Target, a DNA-binding protein from Colwellia (possibly one domain of it): MLTGNITLTDTQFESLKSDLVLLSMPFITVADYSRIRGETEGNVRQQIHKGLLPIKSKLKAREKTFINLEALRQEALAA

Starting design, an 84-residue minibinder: STTNLNIEVYPKGTVKIRSEKGDLLTITYDPSLSAKEIIKMLERRFATILPFMKSPEAQAILKQILEMVKKLVIELKKEEAEAQ

Predicted complex (target, then binder):
Amino acid sequence: MLTGNITLTDTQFESLKSDLVLLSMPFITVADYSRIRGETEGNVRQQIHKGLLPIKSKLKAREKTFINLEALRQEALAA
Amino acid sequence: STTNLNIEVYPKGTVKIRSEKGDLLTITYDPSLSAKEIIKMLERRFATILPFMKSPEAQAILKQILEMVKKLVIELKKEEAEAQ
Repeated sequence: MLTGNITLTDTQFESLKSDLVLLSMPFITVADYSRIRGETEGNVRQQIHKGLLPIKSKLKAREKTFINLEALRQEALAA
Repeated sequence: STTNLNIEVYPKGTVKIRSEKGDLLTITYDPSLSAKEIIKMLERRFATILPFMKSPEAQAILKQILEMVKKLVIELKKEEAEAQ
């Protein structure tokens, strides 16, 4: 095992941790996606409606909407 | 005050970014690959994260982490070659 070290302020660490944990998931909520991206939830939902932003398949219409981060990651790699 | 990130590269195919306040990220890699191949995989993995972060400061920190991981992978593979 080899190791290295990076020192952050507590504020830098907490901001980074929150975003990284969420971005490592296959699905996240519209609210979390809008916060990370710095976009309004309304704008995010409009992108979903237009088919510009992939979401998790719903079994029921009333299910909470999740952004499909795995699909976005695959699109970024293919571009 | 401050938080220290420990970046750990394991010969068995794990990269861990850890702190005393919790773990940030774990990445697996194929330990049979060359350092060059592992670095290309790591660059692709980080490319799936960086564009989604709003903060330029957080992006800069992630780039710093990536460069440290790349250096550790190179050194790990060099040590493995010298031990044979």

The binder's first strand pairs with the target's strand from L2 to L8. The binder's helices and loops meet a helical surface that includes target F13, L16, L20, L23, I36 and R37. All structures and binding effects here are computed and would need confirming by experiment.

Each candidate makes one change to the current lead, which is initially the starting design.

## Candidate 1

Binder I7, in the first strand, shares a backbone hydrogen bond with target G4 and rests against target I6. What would you expect I7->V to do to binding?

Probably nothing, according to the prediction. Valine keeps that bond and adds a backbone bond to target T3, perhaps offsetting its lost contact with I6.

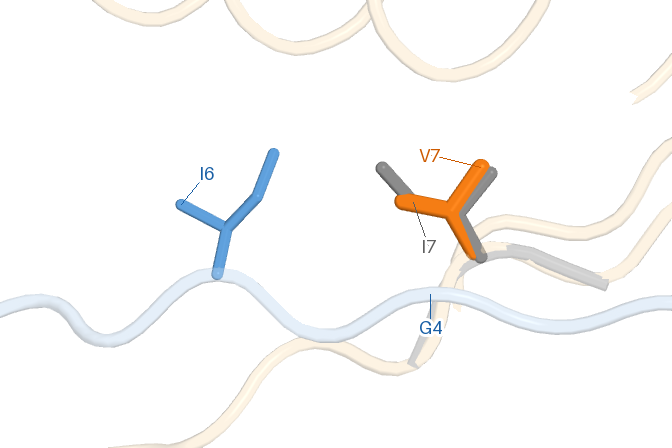
I7->V near target G4 and I6, with the old side chain overlaid in gray, the new one in orange and target residues in blue. Only one of the repeated predictions is pictured each time, with dashes for its possible hydrogen bonds; the text follows the consensus of the predictions, so the two can differ.

## Candidate 2

In the same strand, binder L5 makes backbone bonds to target N5 and I6 and nestles against I6, L8 and F13. Is L5->V an upgrade or a downgrade?

Neither; it is a predicted sideways move. Valine retains all these contacts, so a smaller hydrophobic side chain seems sufficient.

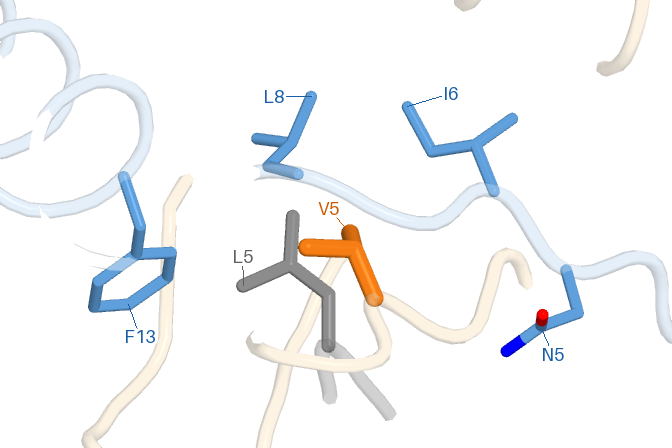
L5->V with target N5, I6, L8 and F13.

## Candidate 3

Binder loop residue P11 only grazes target M1. Would P11->V bind less well than the current lead?

No, it is expected to bind about as well. Valine also just brushes M1, suggesting that this position is peripheral.

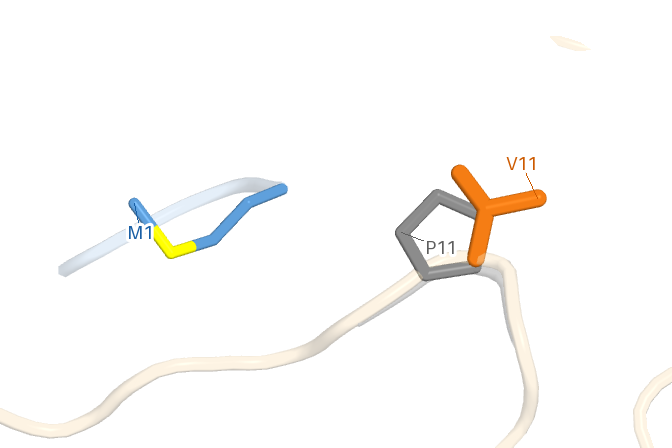
P11->V overlaid beside target M1.

## Candidate 4

Binder T48, in the first helix, leans on target R73 and L77. Gain, loss or no change from T48->S?

No change is predicted. Serine, a methyl group smaller, only skims target R73 and A76, and binder K54 stops packing against target R37. The lost contacts apparently contribute little.

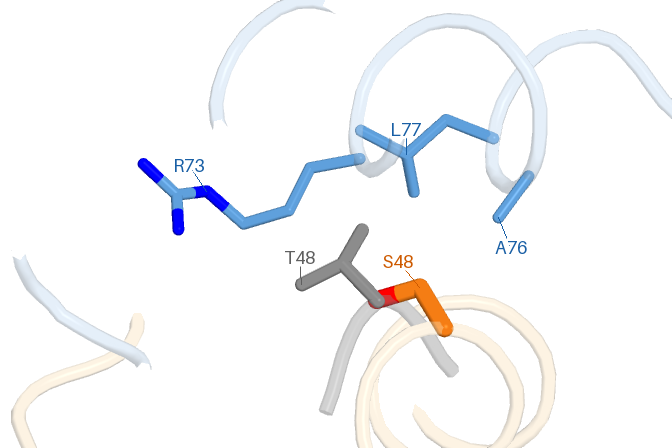
T48->S with target R73, A76 and L77.

## Candidate 5

Binder R45, also in the first helix, has no lasting target contact. In which direction does R45->D shift affinity?

Neither; computed affinity is about the same. Aspartate also fails to engage the target, which probably explains why reversing the charge is tolerated.

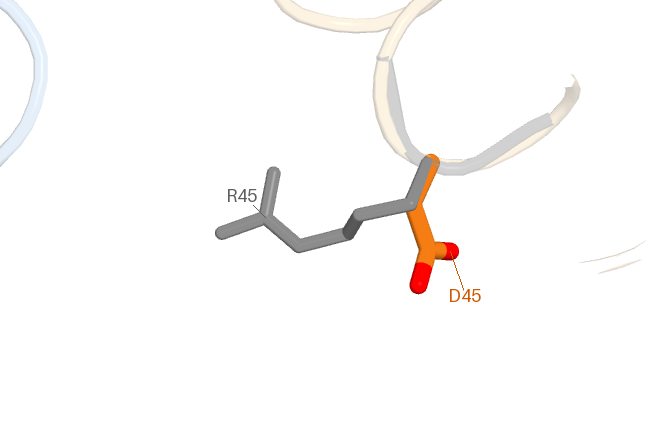
R45->D overlaid, with no target residue near enough to draw.

## Candidate 6

Binder E57, in the second helix, touches and hydrogen-bonds to target Q12. True or false: E57->A binds less tightly than the current lead?

False; predicted binding is roughly equal. Alanine lets go of Q12, binder K54 shifts its packing from target R37 to I36, and binder E75 leaves target L2. The Q12 bond may be worth little because water can replace it.

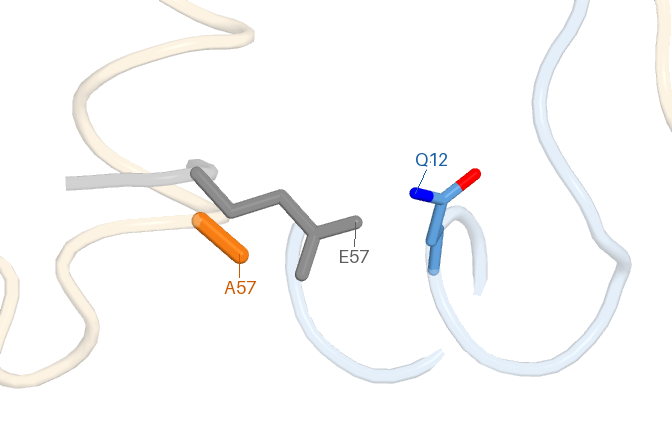
E57->A beside target Q12.

## Candidate 7

Binder R45 remains in the first helix without a steady target partner. What should R45->N do to binding strength, if anything?

Probably nothing, as modelled. Asparagine finds no partner either, though binder T3 gains a backbone bond to target D10. Positive, negative and neutral residues all seem acceptable here.

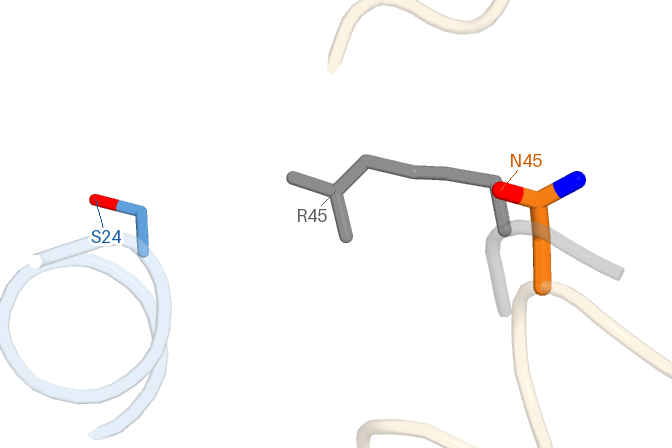
R45->N with target S24.

## Candidate 8

Binder E79, late in the second helix, lies against target L2. Is E79->K an upgrade or a downgrade?

Neither, by the prediction. Lysine still meets L2, plausibly because both side chains offer methylene groups to the leucine, whatever the charge at their tips.

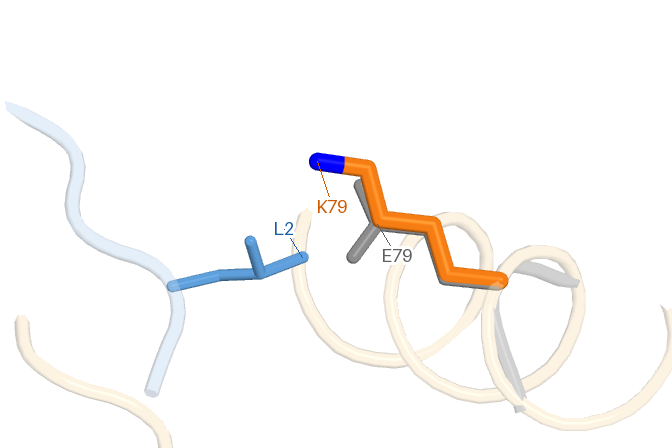
E79->K overlaid beside target L2.

## Candidate 9

One helical turn earlier, binder L76 also contacts target L2. Would L76->I bind less well than the current lead?

No, modelled binding is about equal. Isoleucine preserves the contact, so this spot appears to accept either branching pattern.

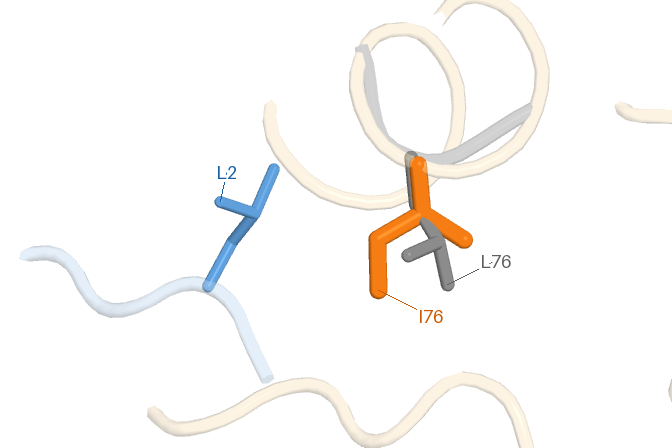
L76->I overlaid next to target L2.

## Candidate 10

Binder loop residue K21 forms a salt bridge with target D10, touches F13 and has a backbone hydrogen bond with K17. Gain, loss or no change from K21->R?

No change in expected binding. Arginine keeps the D10 and F13 contacts and adds a salt bridge to target E14, but loses the K17 bond. The trade may simply balance.

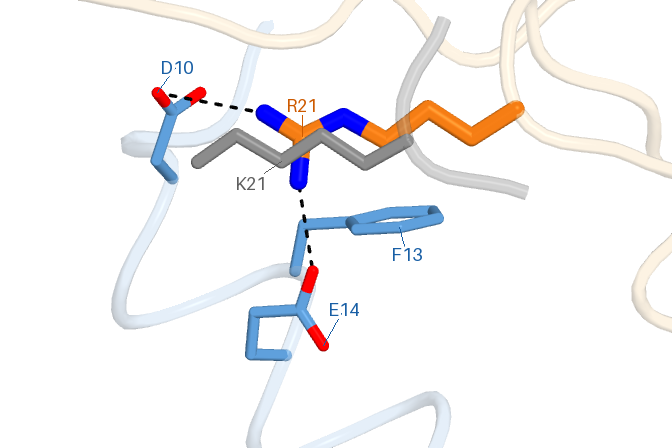
K21->R with target D10, F13 and E14.

## Candidate 11

Binder A58, in the second helix, scarcely reaches target L16. Which way does A58->L shift affinity?

Upward; predicted affinity rises, and this candidate replaces the starting design as the current lead. Leucine settles against target S15 and L16, probably burying surface that alanine is too short to cover.

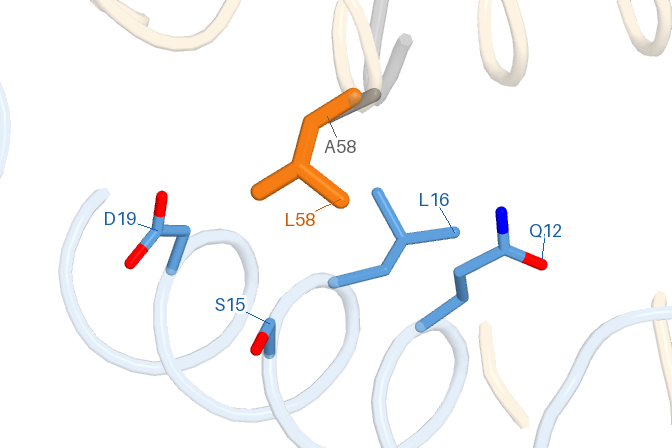
A58->L with target Q12, S15, L16 and D19.

## Candidate 12

Binder P51, near the end of the first helix, has a backbone hydrogen bond with target R37. True or false: P51->Y binds less tightly than the current lead?

False; it is predicted to bind more tightly, and Y51 joins L58 in the current lead. The R37 bond persists, while binder M53 gains contacts with target L16, L20 and L23. Binder T48 loses target R73 and L77, and binder K54 loses target G38. Replacing the rigid proline may let the neighbouring loop seat better, although the tyrosine ring could also contribute.

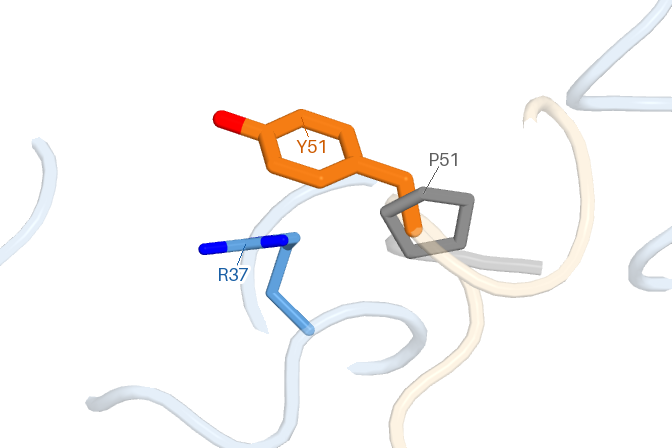
P51->Y beside target R37.

## Candidate 13

Binder E75, in the second helix, touches target L2. What would you expect from E75->L?

Probably nothing; computed binding holds level. Leucine makes the same contact, which may be too exposed to reward extra hydrophobicity.

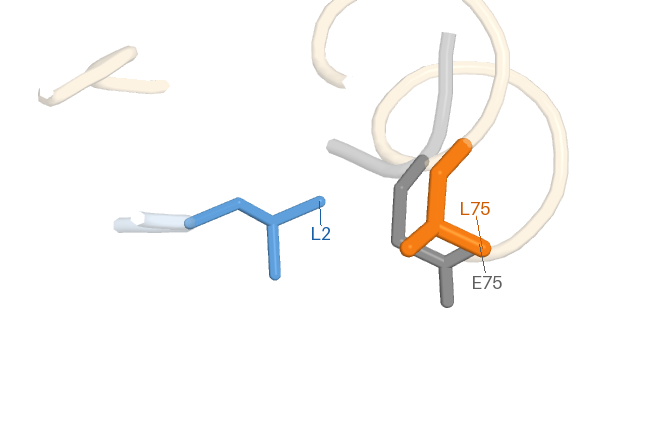
E75->L next to target L2.

## Candidate 14

Binder loop residue K54 shares a backbone hydrogen bond with target I36 and lies against target R37, despite their like charges. Is K54->P an upgrade or a downgrade?

A large predicted downgrade, so lysine stays. Proline still touches R37 and removes the charge conflict, but the I36 bond disappears, as does a distant bond from binder S1 to target D10. The likely cause is that proline lacks a backbone NH to donate and restricts the loop's shape.

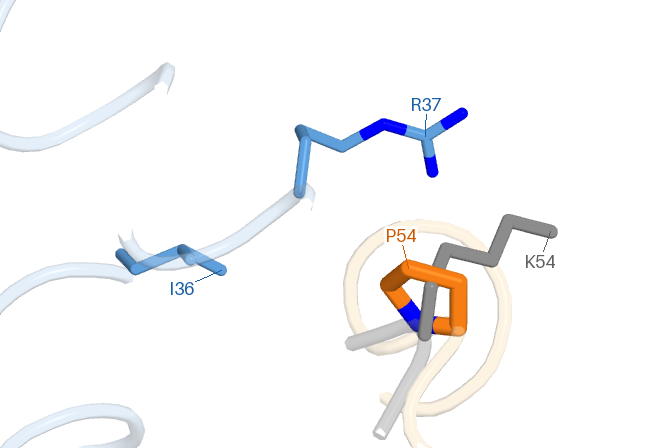
K54->P with target I36 and R37.

## Candidate 15

Binder T3, in the first strand, pairs with the backbone of target L8, hydrogen-bonds to D10 and touches F13. Would T3->L bind less well than the current lead?

No, about as well in the prediction, and threonine stays. Leucine keeps L8 and F13 but gives up D10. Binder L5 and M68 also lose packing with target I6, and binder N6 loses its bond to target N5. The surviving strand pairing may cushion these losses, but the contacts do not fully explain the tie.

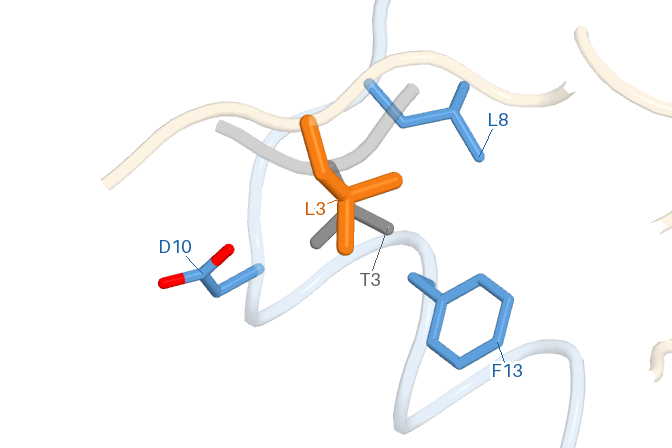
T3->L with target L8, D10 and F13.

## Candidate 16

Binder loop residue M53 now contacts target L16, D19, L20 and L23. Gain, loss or no change from M53->I?

A predicted gain, and the change is kept. Isoleucine holds D19 and L23, releases L16 and L20, and reaches target I36. Its stiffer, branched side chain may fit better and lose less freedom on binding than methionine.

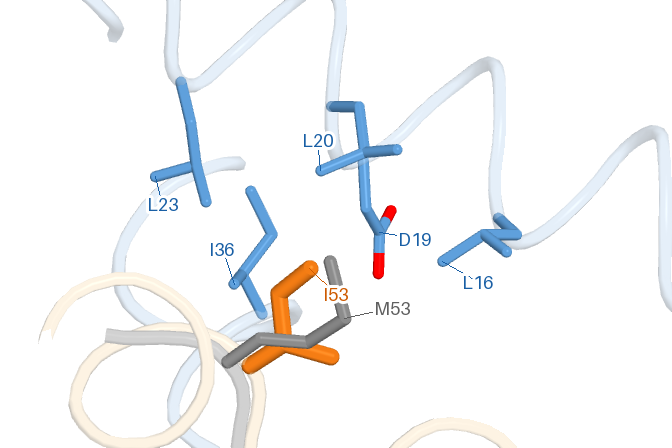
M53->I with target L16, D19, L20, L23 and I36.

## What this target wants

The best design combines A58->L + P51->Y + M53->I and is predicted to bind far better than the start.

Final sequence: STTNLNIEVYPKGTVKIRSEKGDLLTITYDPSLSAKEIIKMLERRFATILYFIKSPELQAILKQILEMVKKLVIELKKEEAEAQ

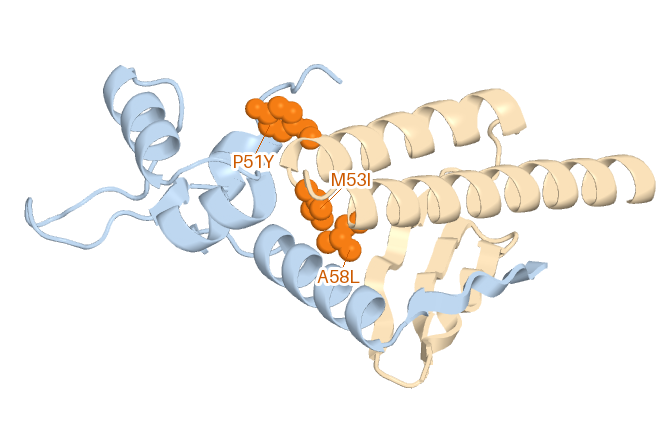
The final complex, with the target in pale blue, the binder in pale orange and the changed side chains as orange spheres.

The predictions favor a binder that pairs a strand with target L2 to L8, through the backbone of binder positions 3, 5, 7 and 9, and covers the target's helices with hydrophobic side chains. The strand tolerates leucine at 3 or valine at 5 or 7, without benefit. Binder L24, F52, I61 and L62 supply nonpolar packing, though no candidate tests them.

The predicted gains cluster where the binder's helices join. They favor leucine at 58 against target S15 and L16, isoleucine at 53 against target D19, L23 and I36, and tyrosine at 51, which lies against target R37 in the final complex.

The changes tried at binder 11, 21, 45, 48, 57, 75, 76 and 79 leave predicted binding about level, even when they add a salt bridge or reverse a charge. The one to avoid is proline at binder 54, where the predictions favor a residue that keeps the backbone hydrogen bond to target I36.